# An antibody Fv against bacterial acylphosphatase

Target, bacterial acylphosphatase: MKTGMHCVIYGRVQGVGFRQSTQKKAQALGVGGWVRNCENGSVELVAAGEQVAVQALVDWLEQGPLLAEVTQLEINPLTHFESFETFKVMAD

Starting Fv, numbered sequentially along each chain: VH: QVQLQESGPGLVKPSETLSLTCTVSGGSYSKYPDSWIRQPPGKGLEWIGYISYKGNTKYNPSLRSRVTISVDTSKNQFSLKLSSVTAADTAVYYCARYSTSDDEPYQPEIIWGQGTMVTVSS VL: DIQMTQSPSSLSASVGDRVTITCQASQDDGAYLNWYQQKPGKAPKLLIYDDDDLHTGVPSRFSGSGSGTDFTFTISSLQPEDIATYYCQQVSLDNTTFGLGTKVDIK

Folding the sequences together gives this model.
């Protein structure tokens, strides 16, 4: 069963390897999509794939990598999402 | 300006417990992950562990059985205890705070203490 | 346990030379790399974070590249003030490990 999620992660989440760690997690779970740094200091992503795998990625976002401190996580299911072959780290 | 200062005994006997305190001054406290890092004389850096602002700890696996990091928010301090020390634990010990700049680019701003030399000797 | 192999352990080069330092992680365990410069008696200074992002105020002659387990730090044109020891730091989900360092001298 396929699903798509749009997430915005707030906190001390830039400069702590959040994008790279998210890519590694997504690759390990077989989840496609992308992640980027936002101008307001947050991290934004789109994740698409099997429902269980996408949920596992989203659950991990609450903790993030070792040096990150996540204070708020916005999660929005997507009714319309594309298929992704890979998970990409987007340029600033 | 936030400043970190290590304090504690500079000489510790083998088999005893090394105990250090990092005092944080000049700003907000307890909202940042705080780390202990050490450097043996003439050698590289070794991460000991950290405590998150939520109070969760993570320790270097090689030291985990001997390390305790704790926080005292009323004194704006965090502490390191390293048990059963040997000469191999002789090092400069740093406390460090991992924070982030307030504006773009939102980059890490690592605040280090001055470091304190601890010698383990009979 | 992640092990970091940093090479070389020391080097000497002339002013203006390109200097290359490598770090290899034993596992690709969600790792990213930071690079630090440390001068004697001082705490380390962060130069590069998140593999290749240059910290504000760091000269553009410094750069980082690589991903996964293989990372490279480059000084495009060595300057006298670049005499220092350089360390990589790998950060994983639950641990962080420094390389053993590379001493850089001017010959």
């Amino acid at each position: 069963m396929k699903t798509g999620m749009h997430c915005v992660i707030y906190g001390r989440v830039q400069g702590v390897g959040f994008r790279q760690s998210t890519q590694k997690k997504a690759q390990a779970l077989g989840v496609g999509g992308w992640v980027r740094n936002c101008e307001n200091g947050s991290v934004e992503l789109v994740a698409a794939g099997e429902q269980v795998a996408v949920q596992a990625l989203v659950d991990w976002l609450e903790q993030g990598p070792l040096l990150a401190e996540v204070t708020q996580l916005e999660i929005n299911p997507l009714t319309h999402f594309e298929s992704f072959e890979t998970f990409k780290v987007m340029a600033d | 300006q936030v400043q970190l200062q290590e304090s504690g005994p500079g000489l510790v006997k083998p088999s005893e417990t090394l105990s250090l305190t990092c005092t944080v001054s000049g700003g907000s406290y307890s909202k940042y992950p705080d780390s202990w890092i050490r450097q043996p004389p003439g050698k590289g850096l070794e991460w000991i562990g950290y405590i998150s602002y939520k109070g969760n700890t993570k320790y270097n696996p090689s030291l985990r059985s001997r390390v305790t990091i704790s926080v005292d928010t009323s004194k704006n301090q965090f502490s390191l205890k390293l048990s059963s020390v040997t000469a191999a634990d002789t090092a400069v010990y740093y406390c460090a705070r991992y924070s982030t700049s307030d504006d773009e680019p939102y980059q890490p701003e690592i605040i280090w203490g001055q470091g304190t030399m601890v010698t383990v000797s009979s | 346990d992640i092990q970091m192999t940093q090479s070389p352990s020391s080097l000497s080069a002339s002013v203006g030379d390109r200097v290359t330092i490598t770090c290899q992680a034993s596992q690709d365990d969600g790792a990213y790399l930071n690079w630090y410069q440390q001068k004697p008696g001082k705490a380390p200074k962060l130069l590069i974070y998140d593999d290749d992002d240059l910290h504000t105020g760091v000269p553009s002659r410094f750069s980082g590249s690589g991903s996964g387990t293989d990372f490279t730090f480059t000084i495009s044109s060595l300057q006298p003030e670049d005499i220092a020891t350089y360390y990589c730091q790998q950060v994983s989900l639950d641990n962080t490990t420094f390389g053993l360092g590379t001493k850089v001298d001017i010959k």

All structures and outcomes here are computed predictions, and none is an experimental measurement.

## Light-chain loops and their heavy-chain partners

For the light D50M mutant, predicted affinity declines steeply. Light Asp50, in CDR-L2, lies against target Gly15 and hydrogen-bonds to the backbone of Gly17, while its own backbone bonds to target Gln20. With methionine, no reliable complex emerges, suggesting that this spot needs a polar side chain able to accept backbone hydrogen bonds.

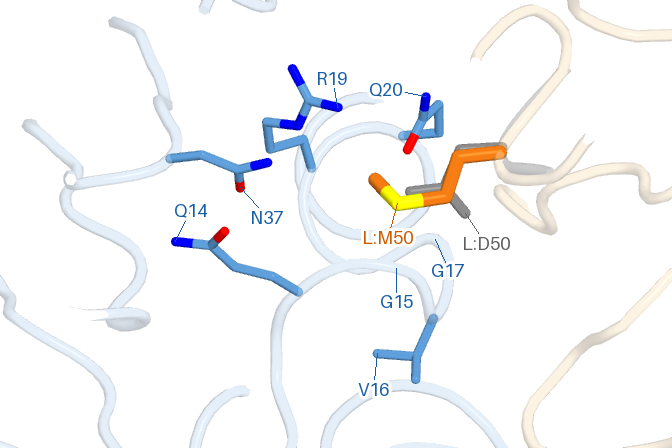
Light D50M laid onto the earlier pose near Gly15, Gly17 and Gln20, with the old side chain gray, the new one orange and target residues blue. In every panel, a dashed line is a polar contact in that particular model; the text goes by what most predictions agree on, which may be fewer bonds.

The next mutant pairs heavy Y53R with light Y32L, and the predicted verdict is a severely impaired binder. Heavy Tyr53 rests on target Glu69, while light Tyr32 covers target Val16 and Gly17 and hydrogen-bonds to the Val16 backbone. Leucine has no hydroxyl for such a bond, but the mutant's placement is too uncertain to assign blame.

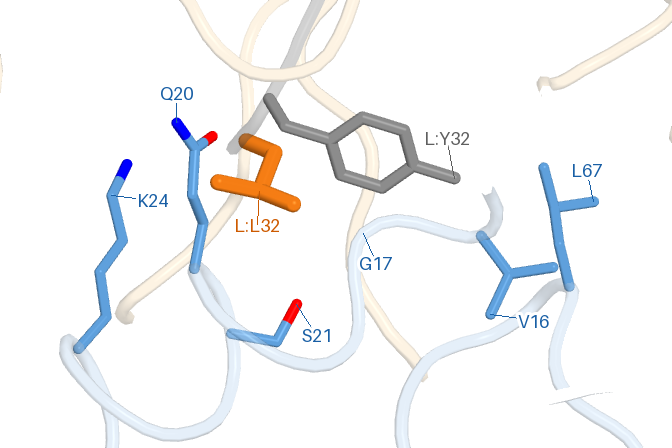
Light Y32L near target Val16, Gly17 and Gln20.

The light L93E form is predicted to grip the target more tightly. In CDR-L3, leucine touches target Trp60 and Pro65. Glutamate keeps the Trp60 contact, adds a hydrogen bond to it and forms a salt bridge with target Lys25. These polar partners apparently outweigh the lost contacts with Pro65 and between heavy Tyr106 and target Glu39. This mutant becomes the incumbent.

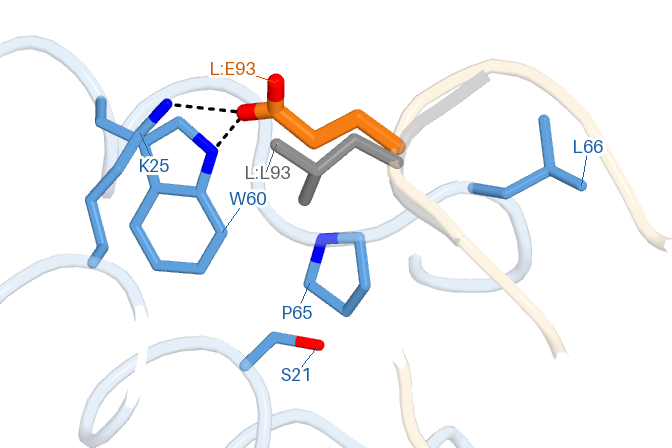
Light L93E beside target Lys25, Trp60 and Pro65.

With heavy P108Y and light D51R, modelled binding falls far short of the incumbent's. Heavy Pro108 sits against target Gly15, and light Asp51 only grazes target Gln20. Both replacements are bulkier and could crowd this stretch, although the model finds no dependable pose to confirm it.

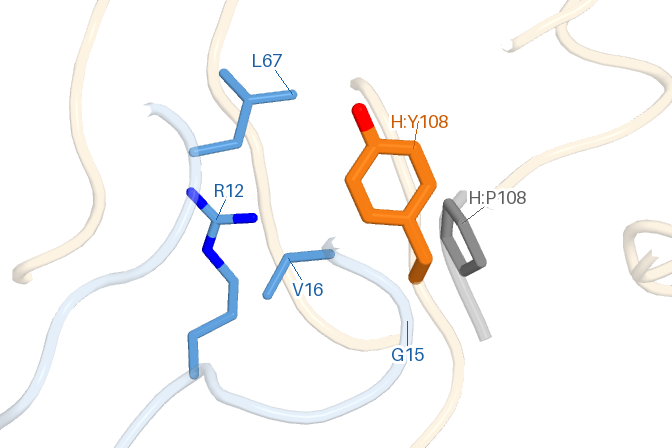
Heavy P108Y near target Arg12, Gly15 and Val16.

## The Arg12 strand and the Leu66 loop

The heavy K31S and Y32W mutant appears to have lower predicted affinity than the incumbent. In CDR-H1, Lys31 brushes target Glu69 and Tyr32 leans on target Arg12; neither replacement keeps a stable contact. Arg12 leaves heavy Pro33 and instead bonds to heavy Asp34 and Tyr50. That also brings heavy Asp34 near the like-charged target Glu69, which may offset the new bonds.

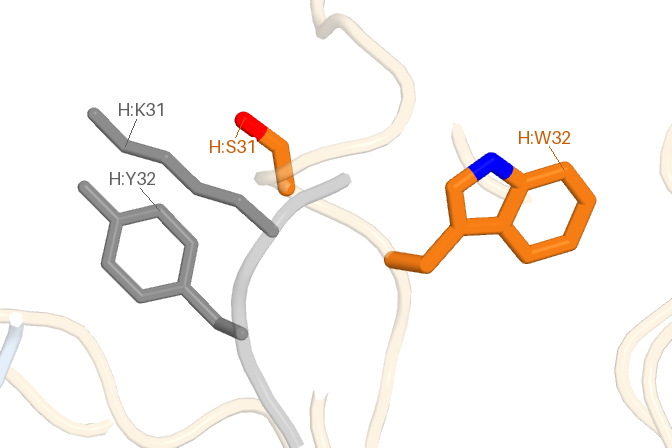
Heavy Y32W and K31S, with the old binder laid onto the new pose and no target residue close enough to draw.

For light D94L, computed affinity declines. Both side chains merely skim target Leu66, so the added hydrophobic surface finds little to bury. Heavy Trp47 also loses contact with Leu66, hinting at an indirect cost.

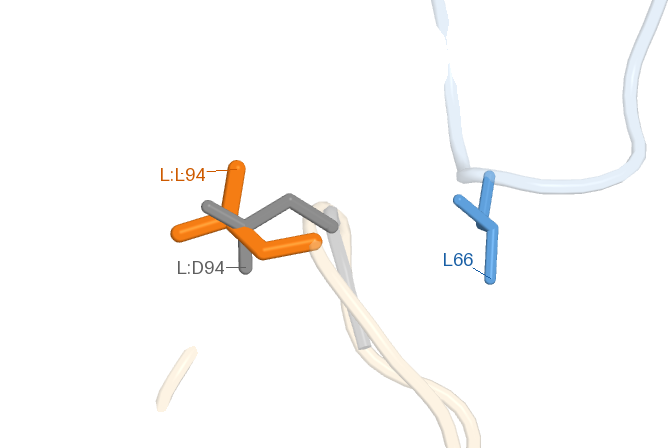
Light D94L near target Leu66.

The predicted verdict on light T96M is an impaired binder. Threonine nestles against target Leu66, whereas methionine hardly reaches it and the Fv shifts. Heavy Lys31 gains a salt bridge to target Glu69, and heavy Thr100 and Ser101 bond to target Arg12. However, heavy Tyr32 and Pro33 leave Arg12, and heavy Trp47 leaves Leu66. The long, flexible side chain seems a poor fit.

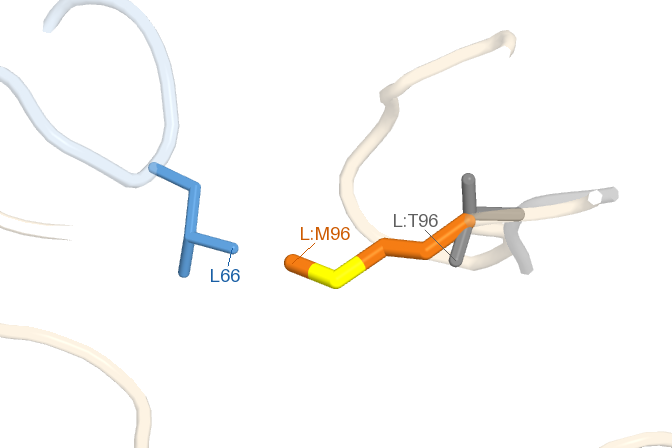
Light T96M near target Leu66, with the old binder laid onto the new pose.

The form carrying heavy P108N and light V91Y is expected to hold the target far less tightly. The swaps replace the proline against target Gly15 and the compact valine against target Leu66 and Leu67. Tyrosine may be too large, or asparagine too flexible, but no trustworthy arrangement is available to distinguish them.

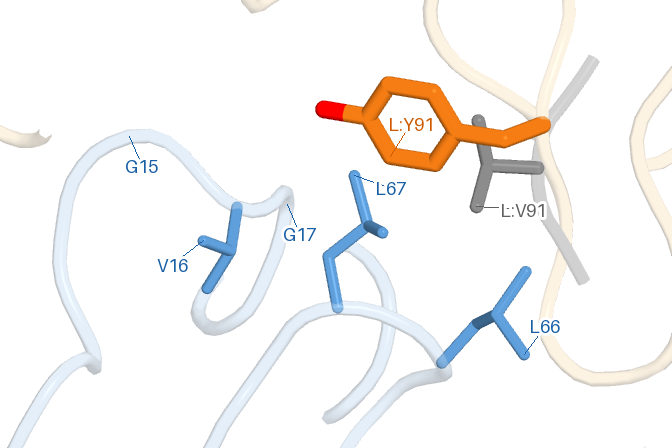
Light V91Y near target Val16, Leu66 and Leu67.

Heavy Y98F with P108V greatly underperforms the incumbent in predicted binding. In CDR-H3, Tyr98 hydrogen-bonds to the target's Gly15 backbone and touches its Val16 and Leu67. Phenylalanine lacks the hydroxyl, and valine lacks the ring with which proline restrains a loop. The complex is again poorly defined, and either loss could contribute.

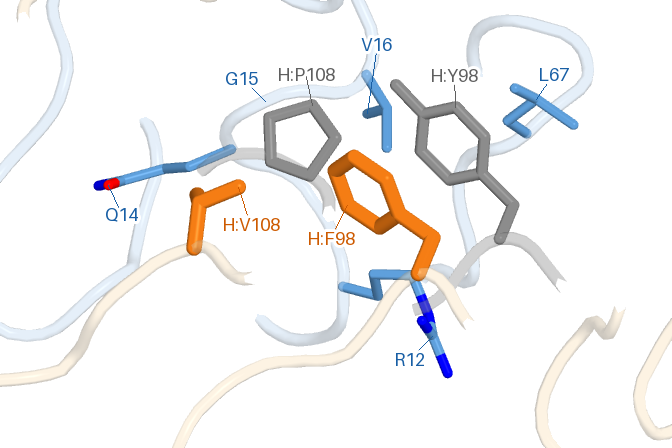
Heavy Y98F and P108V near target Gly15, Val16 and Leu67.

## The Ser21 helix and the interface centre

For heavy D102S with light A31L, predicted affinity appears higher than the incumbent's. Heavy position 102 has no lasting target contact as either residue. Light Ala31 scarcely meets target Lys24, whereas leucine settles against Ser21 on the same helix. The light Gly30 backbone switches its hydrogen bond from target Ser21 to Lys24, and light Val91 loses target Leu67. Better coverage of the helix is a plausible cause, though removing a charge may matter too. Both swaps carry forward.

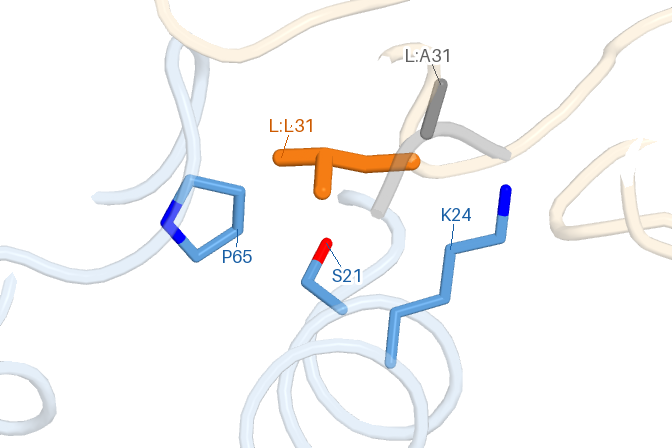
Light A31L beside target Ser21, Lys24 and Pro65.

For heavy Y98F with light L31P, modelled affinity drops sharply. Phenylalanine retains target Leu67 and makes a backbone hydrogen bond to Arg12, but loses the bond to Gly15. Proline gives up target Ser21 and only brushes Gln20. The bond from light Gly30 to target Lys24 also disappears, suggesting that proline distorts CDR-L1, although the two swaps cannot be separated.

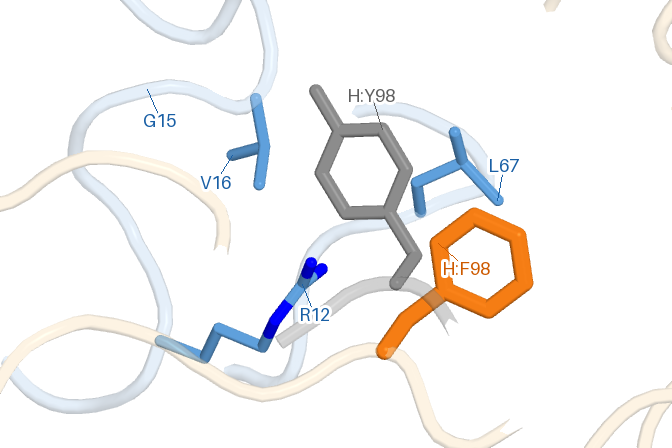
Heavy Y98F near target Arg12, Gly15 and Leu67.

Heavy Y53W with Y98R yields a predicted verdict of a greatly impaired binder. Tryptophan loses the hydrogen bond and packing that tyrosine makes with target Glu69. Arginine loses the bond to target Gly15 and only skims Val16 and Leu67, a hydrophobic setting ill suited to its charge. The Fv moves, and heavy Tyr50 releases target Leu66. New bonds from light Asp50 and Asp51 to target Gly15, Arg19 and Gln20 apparently do not compensate.

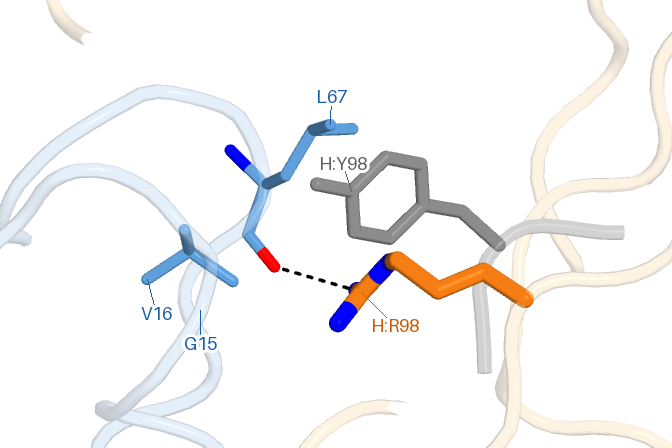
Heavy Y98R near target Gly15, Val16 and Leu67.

The heavy K31G and light T96I form is predicted to grip more tightly. Heavy position 31 stays at the fringe of target Arg12. Light Thr96 has no consistent contact in the incumbent, whereas isoleucine meets both target Leu66 and Leu67. Unlike methionine, it keeps threonine's branched shape while adding hydrophobic surface. This is the likelier source of the gain, though neither swap is tested alone. Both enter the incumbent.

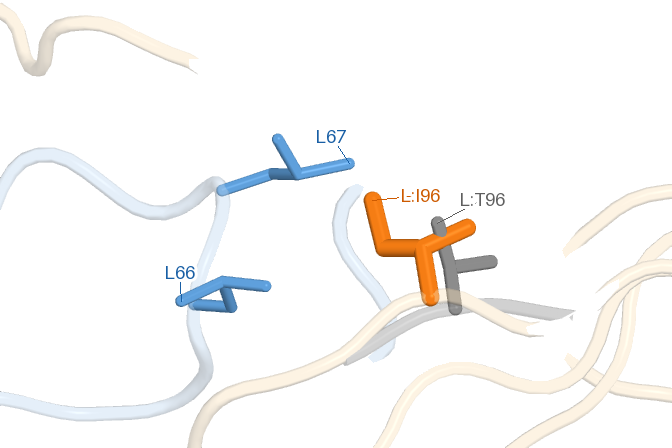
Light T96I beside target Leu66 and Leu67.

## The Glu39 loop and the Gly15 surroundings

With heavy T100G and Y106P, computed binding trails the incumbent's by a wide margin. Glycine all but abandons threonine's contact with target Arg12. Heavy Tyr106 spans target Gln14, Glu39, Asn40 and Gly41 and hydrogen-bonds to the Glu39 backbone; proline reaches only Gln14 and Gly41. Heavy Glu104 also leaves Glu39, and light Glu93 loses its bond to target Trp60. The smaller residues probably leave CDR-H3 with too little contact surface.

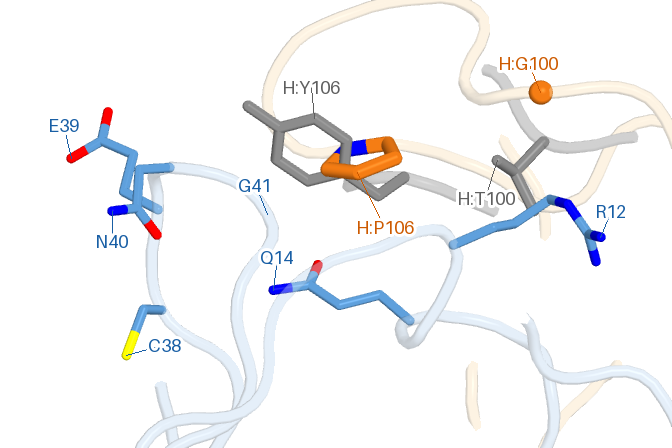
Heavy Y106P and T100G near target Arg12, Gln14, Glu39 and Asn40.

The heavy Y50W and light D50E mutant appears to have far lower predicted affinity than the incumbent. Tryptophan still touches target Leu66 and Leu67 but forfeits the hydrogen bond to the Leu66 backbone. Glutamate keeps the bond to target Gly17 and the salt bridge with Arg19, and adds a bond to Val16. Its own backbone no longer bonds to target Gln20, and light Glu93 loses its bond to target Trp60. These modest changes do not fully explain so large a fall.

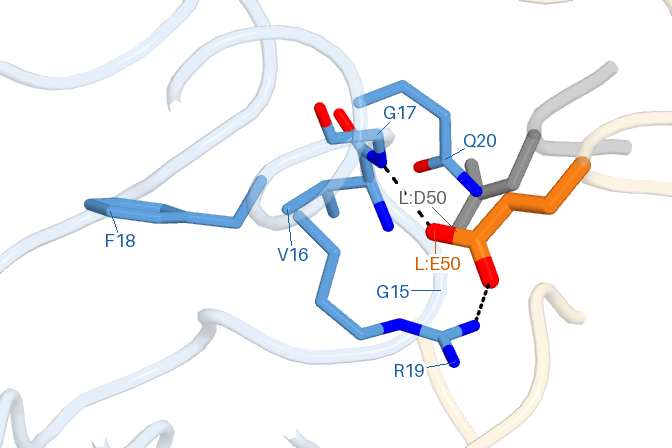
Light D50E beside target Val16, Gly17, Arg19 and Gln20.

For heavy G31K with Y98A, expected affinity declines heavily. The restored lysine only grazes target Glu69. Alanine loses the ring's contact with target Leu67 and is barely within reach of Arg12, while the bond between light Glu93 and target Trp60 lapses. Since earlier incumbents tolerate heavy Lys31, the missing ring is the stronger suspect.

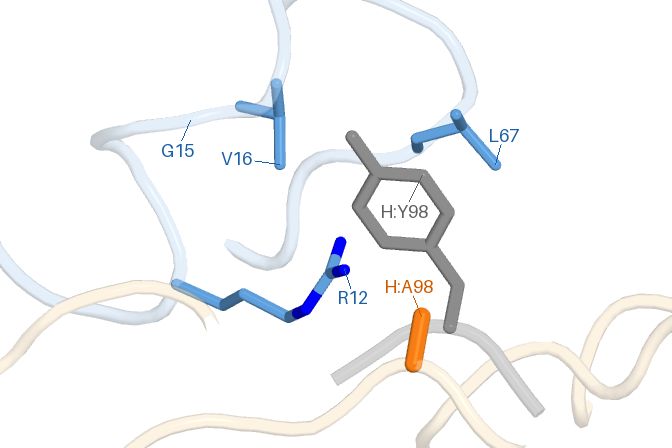
Heavy Y98A near target Arg12, Val16 and Leu67.

The predicted verdict on light Y49G is an impaired binder. This framework tyrosine lies against target Gly15, and glycine makes no sustained contact. A target glycine leaves its backbone open to a flat ring, so losing that cover probably accounts for the decline.

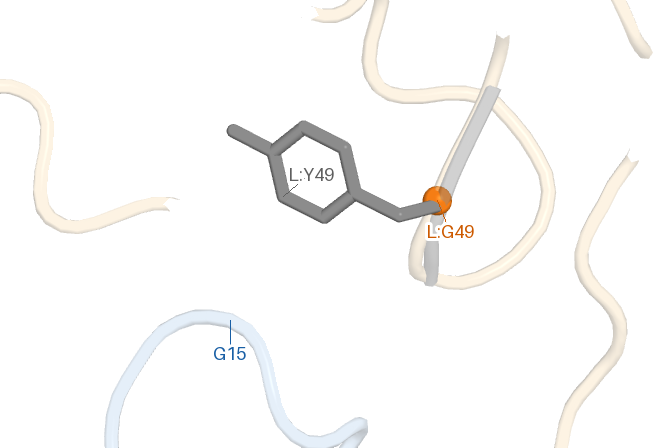
Light Y49G near target Gly15.

The light L31Y and Y49N form is modelled to grip less tightly. Tyrosine reaches the same target residues as leucine, Ser21 and Lys24, while asparagine keeps only a faint contact with Gly15. Hydrogen bonds from heavy Tyr106 to target Glu39 and from light Glu93 to target Trp60 are lost. Removing the ring at light 49 may suffice to explain this, leaving the effect of L31Y uncertain.

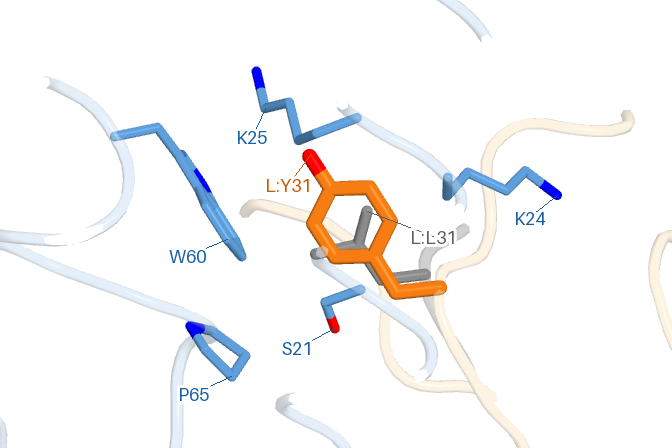
Light L31Y beside target Ser21, Lys24 and Lys25.

## What the target asks of a binder

The best design carries heavy K31G and D102S with light A31L, L93E and T96I. Its interface is confidently modelled, and its predicted binding is far better than that of the starting Fv.

Final Fv: VH: QVQLQESGPGLVKPSETLSLTCTVSGGSYSGYPDSWIRQPPGKGLEWIGYISYKGNTKYNPSLRSRVTISVDTSKNQFSLKLSSVTAADTAVYYCARYSTSSDEPYQPEIIWGQGTMVTVSS VL: DIQMTQSPSSLSASVGDRVTITCQASQDDGLYLNWYQQKPGKAPKLLIYDDDDLHTGVPSRFSGSGSGTDFTFTISSLQPEDIATYYCQQVSEDNITFGLGTKVDIK

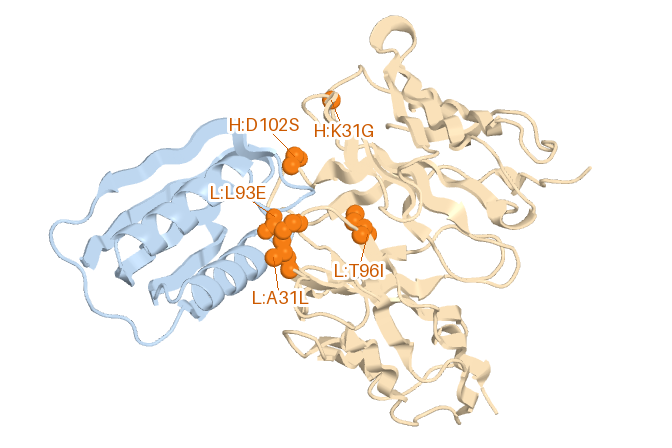
The final complex, with the target pale blue, the binder pale orange and side chains that differ from the start as orange spheres.

The predictions favor close, polar and aromatic cover for the target's Gly15 to Gln20 segment. Single swaps support aspartate at light 50, which bonds to the target backbone and Arg19, and tyrosine at light 49 over Gly15. They also support glutamate at light 93, facing target Lys25 and Trp60.

Paired swaps, with less certainty, favor branched hydrophobic residues: isoleucine at light 96 and valine at light 91 for the Leu66 loop, and leucine at light 31 for Ser21 and Lys24. They also favor keeping heavy Pro108 and the tyrosines at light 32 and heavy 32, 50, 53, 98 and 106, which together reach the target's Arg12, Val16, Glu39, Leu66, Leu67 and Glu69.

The predictions disfavor methionine at light 50 or 96, leucine at light 94, and stripping rings from the contact surface. Mutants that trade an interface tyrosine for tryptophan or phenylalanine also fare poorly, always alongside another swap, so even conservative replacements there call for caution.